The target is a DUF1642 domain-containing protein from Limosilactobacillus.

Target sequence: MKIKEAIEIINGTTSTVSAEETNDLLYIYHRNLKGDLKAYNDWFLEMPIDATNWDSICSDWDCLSNIEPRDLARVMDVIQQLLDTPVEERFPEKKYRLRWINDQGHYKNYLNLNSNGAWVFVDDEIDADIFAESGLEQLKKDNPRFAPAIDTMKEEVKDDE

Starting minibinder sequence: SEVDAYDALRAELERFLADRFRRPGRRSRGRKLSLADIRELARLVADVVLAHPEPGYEMLVPR

Co-folded model of the target and the binder:
């Protein structure tokens, strides 16, 4: 289960609670009587997005009466599913460019795989192929002698790209 | 019997909630979940689960 999916399930299947991720923390809030997502500091569960057990989860039960028991049951089920999910699987798959060589010039050299399966070089980041991590793992599996070079060349794409 | 199944489910839910929210070392900012709260929650959740036996509560139902 991904963090974004967990948030969507909680927000879409409950009426007395809501979920939000902020600063690498998953927060579960009380909704008010009008259904607003949160009041200021009105969370009752705080979970690090990389948590592996319940020991990392902080709770606050001051407003327990505002939570429908079935909504709490939903939240606990979703949190347990996240904890049972390997941390790396909770996020969108990482994406990479293959930067071949840092030459002494101003050009960045990227390695592309064209539609015919041929490896070609491009010199501009905007023209570089973006490989998913699973695609690179398959390329390393199919080309074991090239695998160390793939690991050396991979350069992570920023989330906003 | 349905009464025995209900009592077994309530007992398991009480243990489940206590394990998650009352073990020593659990982090808390405010009020902790009391044993009375756990008993009442287990009762209410057991009522929902037995009325609507959906997959969404699988982690709460004993095998």
């Amino acid at each position: 289960m991904k963090i974004k999916e967990a948030i969507e399930i909680i927000n879409g299947t409950t009426s007395t609670v809501s979920a939000e991720e902020t600063n690498d923390l998953l927060y579960i809030y009380h909704r008010n009587l009008k259904g607003d997502l949160k009041a200021y500091n009105d969370w009752f569960l705080e979970m690090p997005i990389d948590a592996t057990n319940w020991d990392s989860i902080c709770s606050d039960w001051d407003c327990l009466s505002n939570i429908e028991p079935r909504d709490l049951a939903r939240v606990m089920d979703v949190i347990q599913q996240l904890l049972d999910t390997p941390v790396e699987e909770r996020f969108p798959e990482k994406k990479y460019r293959l930067r071949w060589i840092n030459d002494q010039g101003h050009y960045k050299n990227y390695l592309n795989l064209n539609s015919n399966g041929a490896w070609v070089f491009v010199d501009d980041e905007i023209d570089a192929d973006i490989f998913a991590e699973s695609g690179l793992e398959q390329l390393k599996k199919d080309n074991p002698r090239f695998a160390p070079a793939i690991d050396t060349m991979k350069e992570e794409v920023k989330d906003d790209e | 019997s349905e009464v025995d199944a209900y009592d077994a489910l309530r007992a398991e839910l009480e243990r489940f909630l206590a394990d998650r929210f009352r073990r020593p070392g659990r982090r808390s900012r405010g009020r902790k979940l009391s044993l009375a709260d756990i008993r009442e929650l287990a009762r209410l959740v057991a009522d929902v689960v037995l009325a609507h036996p959906e997959p969404g509560y699988e982690m709460l139902v004993p095998r």

Every structure here is predicted, and every statement about binding is inferred from those predictions rather than measured.

The first round tries Leu41→Thr in the binder's second helix, and the ranking is essentially unchanged. Leucine rests against the target's Pro69 and Leu72, whereas the shorter threonine only grazes Leu64 and Leu72. That packing appears dispensable, and the starting design remains the best so far.

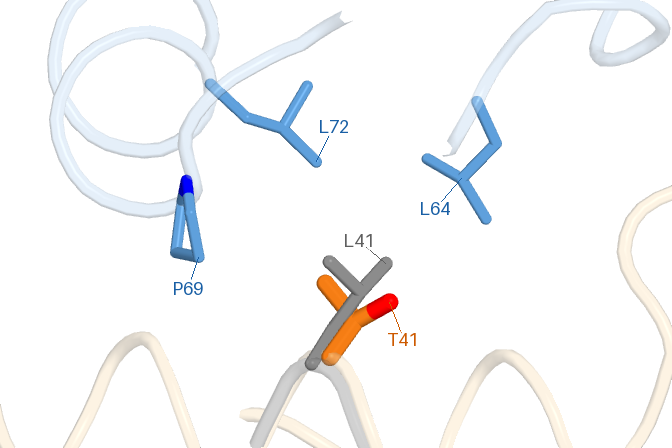
Leu41→Thr near the target's Leu64, Pro69 and Leu72, with the old side chain gray, the new one orange and target residues blue. In every panel, a dashed line is a polar contact in that particular model; only those that persist from model to model count as bonds in the text.

Gly30→Arg, in the binder's loop between the helices, is predicted to weaken binding. Glycine lies lightly against the target's Ser59, Asp60 and Asp62. Arginine might seem to suit those acids, but the variant cannot be placed reliably on the target and is dropped.

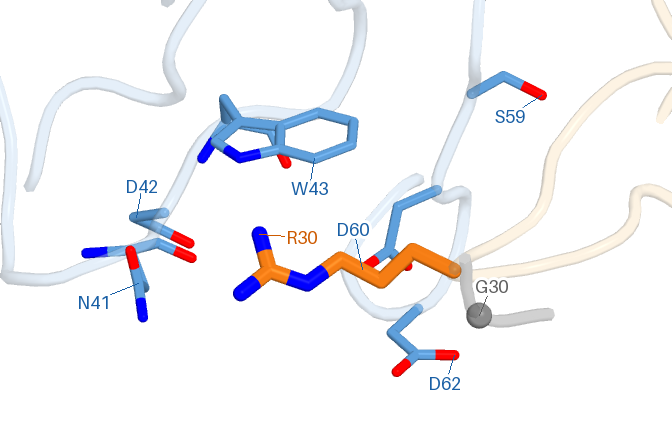
Gly30→Arg laid onto the earlier pose, near the target's Ser59, Asp60 and Asp62.

The next round combines Pro24→Ile and Arg27→His in the first helix with Leu41→Thr, and the design ranks better. Pro24 had no consistent contact. Isoleucine nestles among the target's Leu45, Trp54, Ile57, Ser59, Trp61 and Met76, and its backbone hydrogen-bonds to Ser59. His27 keeps arginine's backbone pairing with target Ser59 and adds a hydrogen bond to the backbone of Asp55. Meanwhile, the binder's Phe16 and Leu17 leave Met76. Filling a largely hydrophobic patch is a plausible reason for the gain, though only Thr41, neutral earlier, was tested alone. All three mutations are carried forward.

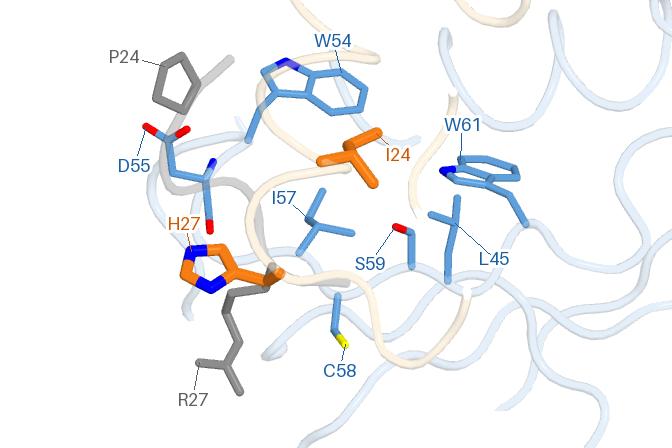
Pro24→Ile and Arg27→His beside the target's Trp54, Asp55, Cys58, Ser59 and Trp61.

With Arg31→Met in the binder's loop, the design ranks far worse than the best design so far. Arg31 hydrogen-bonds through its backbone to the target's Asp62, and the variant has no dependable docking arrangement. Methionine could make that same bond, so the loss may instead reflect removing a positive charge near an acidic stretch.

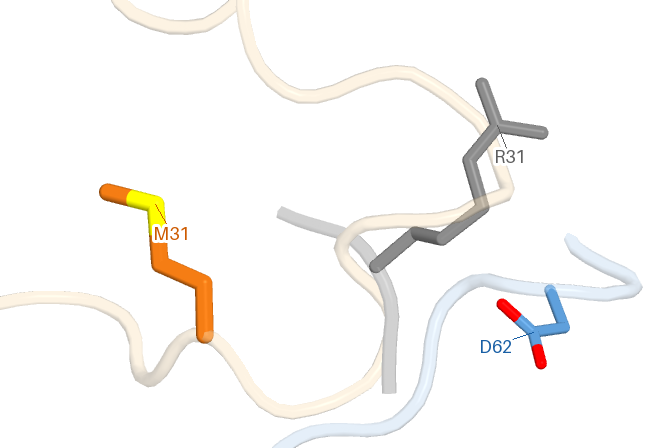
Arg31→Met laid onto the earlier pose, beside the target's Asp62.

Ile24→His is predicted to weaken binding greatly. Isoleucine sits among the target's Leu45, Trp54, Trp61 and Met76, and with histidine the binder's position becomes uncertain. A flat, polar ring is probably a poor fit for these greasy surroundings, so Ile24 stays.

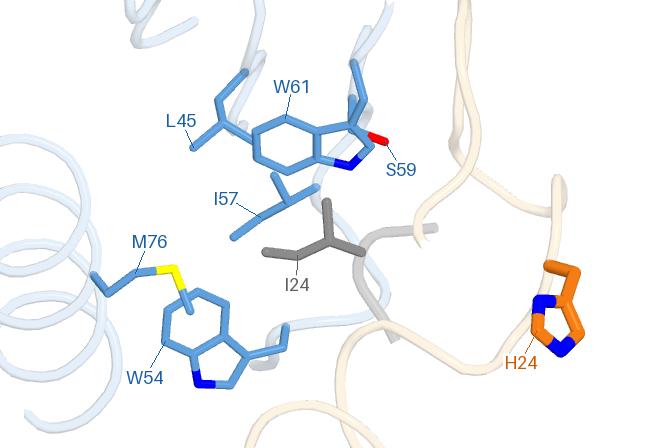
Ile24→His laid onto the earlier pose, among the target's Leu45, Trp54, Trp61 and Met76.

Together, Ile24→Val, Arg29→Gln and Leu33→Phe rank far worse, and no convincing complex emerges. Valine shortens the side chain in the hydrophobic patch, glutamine removes the charge that paired with the target's Asp60, and phenylalanine adds bulk where leucine met Trp61. Any of these could contribute, and none is kept.

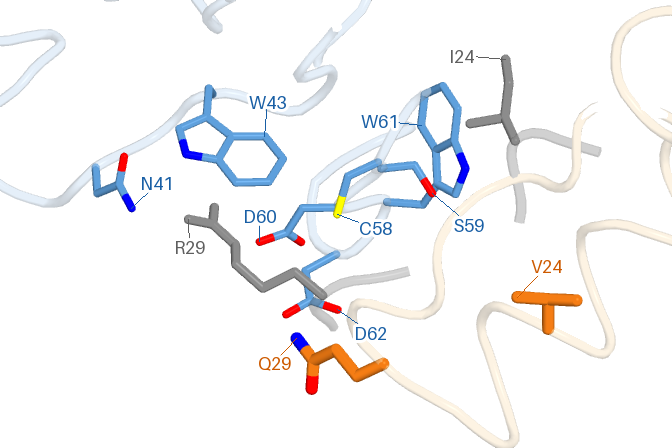
Ile24→Val and Arg29→Gln laid onto the earlier pose, near the target's Trp43, Ser59, Asp60 and Trp61.

Tyr57→Phe, in the binder's C-terminal loop, is predicted to strengthen binding and becomes the best design so far. Tyrosine lies against the target's Ala73 and Arg74, and phenylalanine extends that contact to Asp77. The binder's Arg31 also gains a hydrogen bond to the backbone of target Trp61. The hydroxyl made no evident bond, so removing it may let the ring settle more closely on the target's helix.

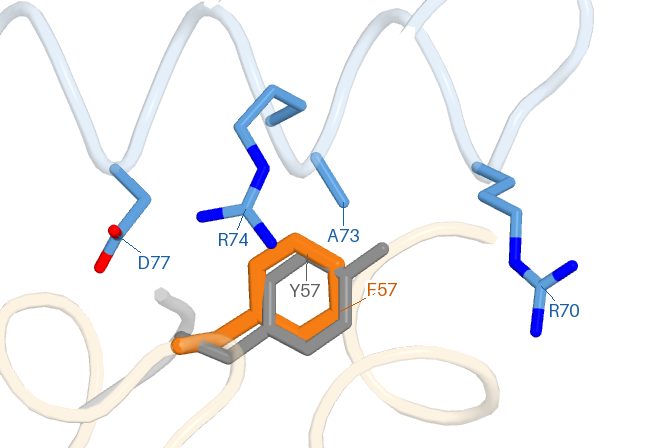
Tyr57→Phe against the target's Ala73, Arg74 and Asp77.

Gly25→Glu, in the first helix, ranks worse and is set aside. Glycine only brushed the target's Ser59, while glutamate hydrogen-bonds to Trp61. However, the binder's His27 loses its backbone pairing with Ser59, which suggests that the new bond comes at the cost of a more useful alignment.

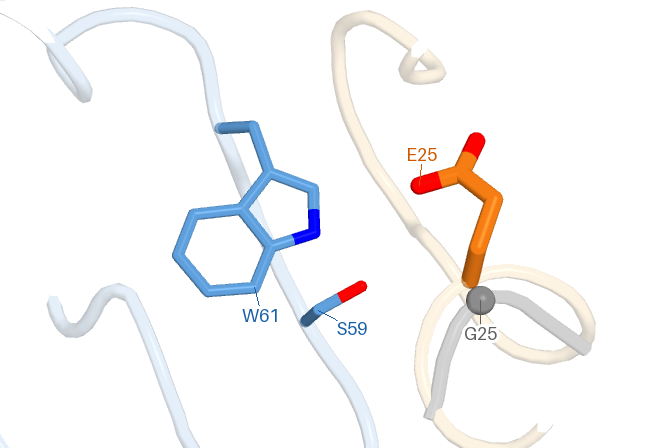
Gly25→Glu beside the target's Ser59 and Trp61.

Changing the binder's loop by Ser28→Gln is predicted to weaken binding. Serine skims the target's Cys58 and Ser59, and glutamine skims Ser59 and Trp61, while the binder's Arg31 loses its hydrogen bond to the Trp61 backbone. The longer side chain may nudge the loop out of place, and serine is retained.

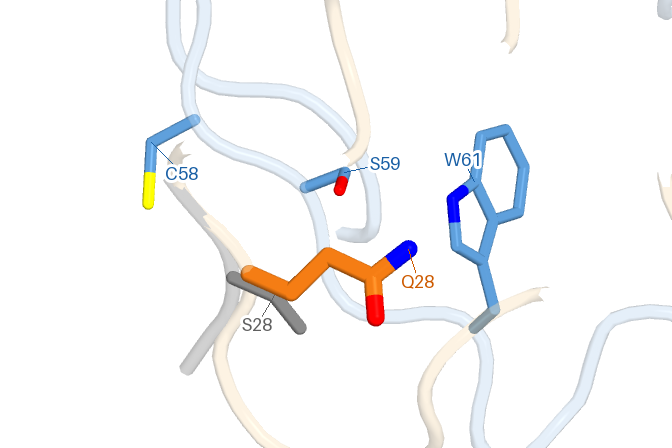
Ser28→Gln near the target's Cys58, Ser59 and Trp61.

Gly30→Thr ranks far worse. Glycine's light contacts with the target's Ser59, Asp60 and Asp62 give way to an unresolved binding position, as they did with arginine. Since two very different replacements both do harm, the loop probably needs glycine's backbone freedom or its lack of a side chain.

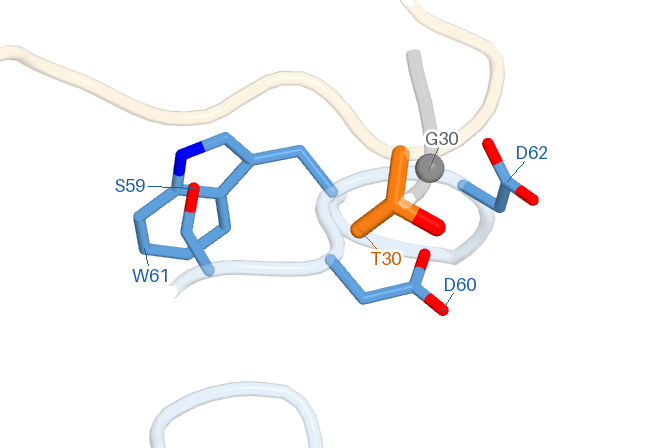
Gly30→Thr laid onto the earlier pose, near the target's Ser59, Asp60, Trp61 and Asp62.

A round combining Arg31→Glu, Val48→Ala and His52→Phe is predicted to weaken binding sharply. Glu31 loses arginine's contacts with the target's Trp61 and Asp62. Ala48, in the second helix, still meets Pro69 and Arg70, while Phe52, in the following loop, leans on Arg70 where histidine made a hydrogen bond. The binder's Arg23 also loses its salt bridge to target Asp55. Repulsion from Asp62 would fit the earlier methionine result, but these mutations cannot be separated, and all are discarded.

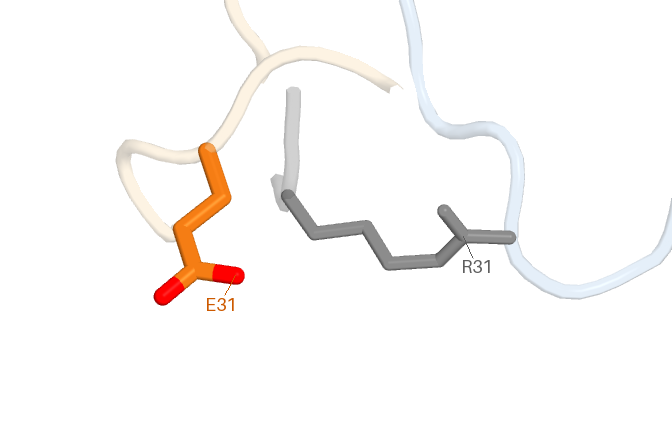
Arg31→Glu with the old binder laid onto the new pose, where no target residue is close enough to be drawn.

Pro55→Glu, in the binder's C-terminal loop, ranks better and is carried forward. Proline made no lasting contact. Glutamate forms salt bridges with the target's Arg70 and Arg74, and its backbone hydrogen-bonds to Arg74. Matching this basic patch apparently outweighs losing the bond between binder Arg31 and the target's Trp61 backbone.

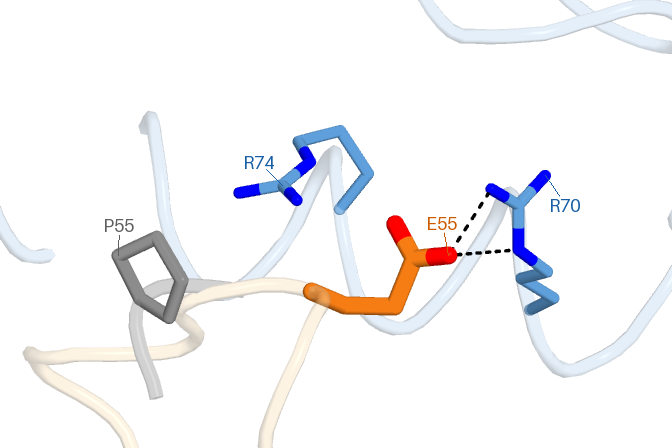
Pro55→Glu beside the target's Arg70 and Arg74, with the old binder laid onto the new pose.

Arg29→Asn leaves predicted binding about the same. Arginine lay against the target's Trp43, paired backbones with Ser59 and formed a salt bridge with Asp60, and asparagine keeps none of this. The binder's Arg31 may compensate through new contacts with Asp60 and Trp61, so even a well-connected residue can be replaceable. The best design so far keeps Arg29.

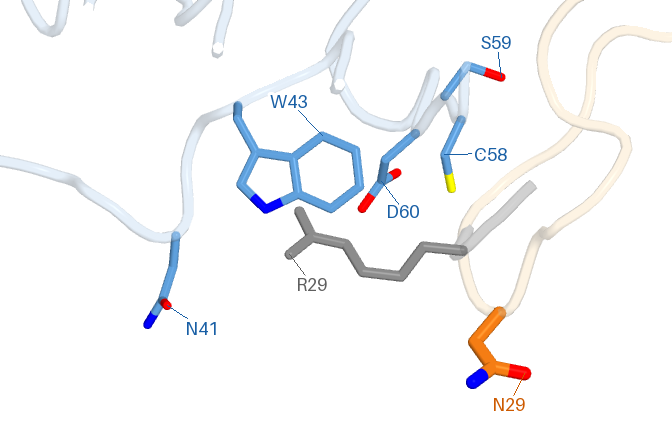
Arg29→Asn near the target's Trp43, Ser59 and Asp60.

After Ser28→Trp, the design ranks far worse. Serine at this stage hydrogen-bonds to the backbone of the target's Ser59, whereas the tryptophan variant finds no trustworthy fit. Together with the glutamine result, this suggests that the position has little room.

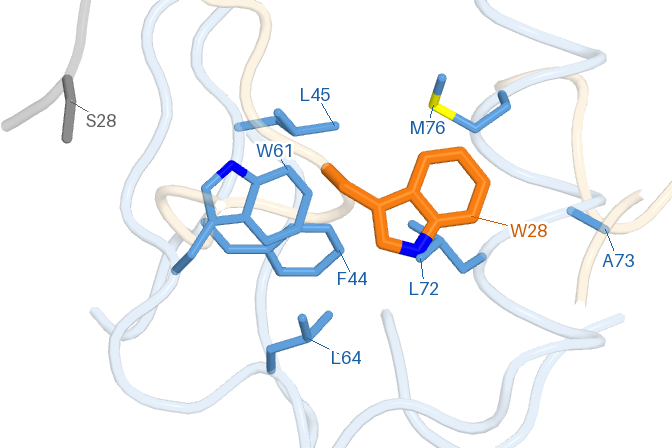
Ser28→Trp laid onto the earlier pose, near the target's Leu45, Trp61, Leu64 and Met76.

Leu33→Pro, just before the binder's second helix, is predicted to strengthen binding, giving a new best design so far. Leucine touched the target's Trp61 and Leu64. Proline keeps only Trp61, but the binder's Phe21 takes up Leu64 and its Ser28 bonds to the Trp61 backbone. Binder Arg31 trades its backbone bond to Asp62 for a salt bridge, and Ile24 loses touch with Trp61. Proline may stiffen the loop in a shape that favors this arrangement.

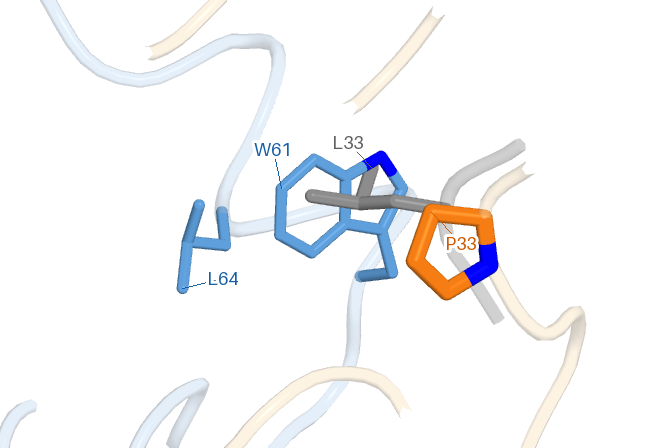
Leu33→Pro beside the target's Trp61 and Leu64.

Val45→Ala, Phe57→Leu and Glu58→Val together rank worse and are not adopted. In the binder's second helix, valine pressed against the target's Leu72 and Ala73, while alanine hardly reaches Pro69 and Ala73. In its C-terminal loop, Leu57 keeps phenylalanine's partners, but Val58 loses the backbone hydrogen bond to target Asp77. Looser packing and the lost bond could both matter.

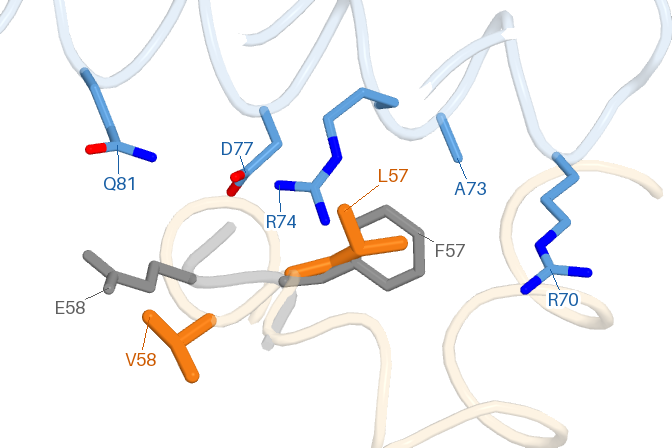
Phe57→Leu and Glu58→Val near the target's Ala73, Arg74 and Asp77.

The best design overall carries Pro24→Ile, Arg27→His, Leu33→Pro, Leu41→Thr, Pro55→Glu and Tyr57→Phe. It ranks far better than the start, and its interface is predicted with confidence.

Final sequence: SEVDAYDALRAELERFLADRFRRIGRHSRGRKPSLADIRETARLVADVVLAHPEEGFEMLVPR

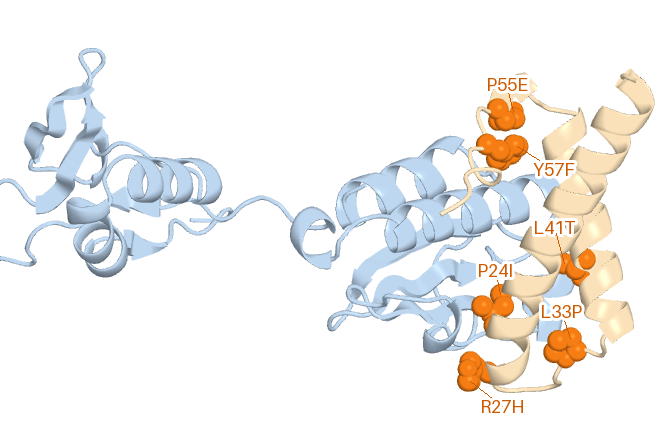
The whole final complex, with the target pale blue, the binder pale orange and side chains that differ from the start as orange spheres.

For this target, the predictions favor hydrophobic side chains over the patch around its Trp54, Trp61, Leu72 and Met76, supplied by the binder's Phe21 and Ile24. Along the target's Ser59 to Asp62, they favor a close-fitting binder loop, with backbone pairing from His27, a small residue at 28, glycine at 30, arginine at 31 and proline at 33. Binder positions 29 and 41 look more forgiving.

Charge is best matched locally, with binder arginines facing the target's Asp55 and Asp62, and binder Glu55 facing Arg70 and Arg74. Beside that glutamate, phenylalanine is preferred to tyrosine at binder position 57, over the target's Ala73. The changes to avoid are a polar ring at binder position 24, glutamate at 25, larger side chains at 28 or 30, and loss of the positive charge at 31.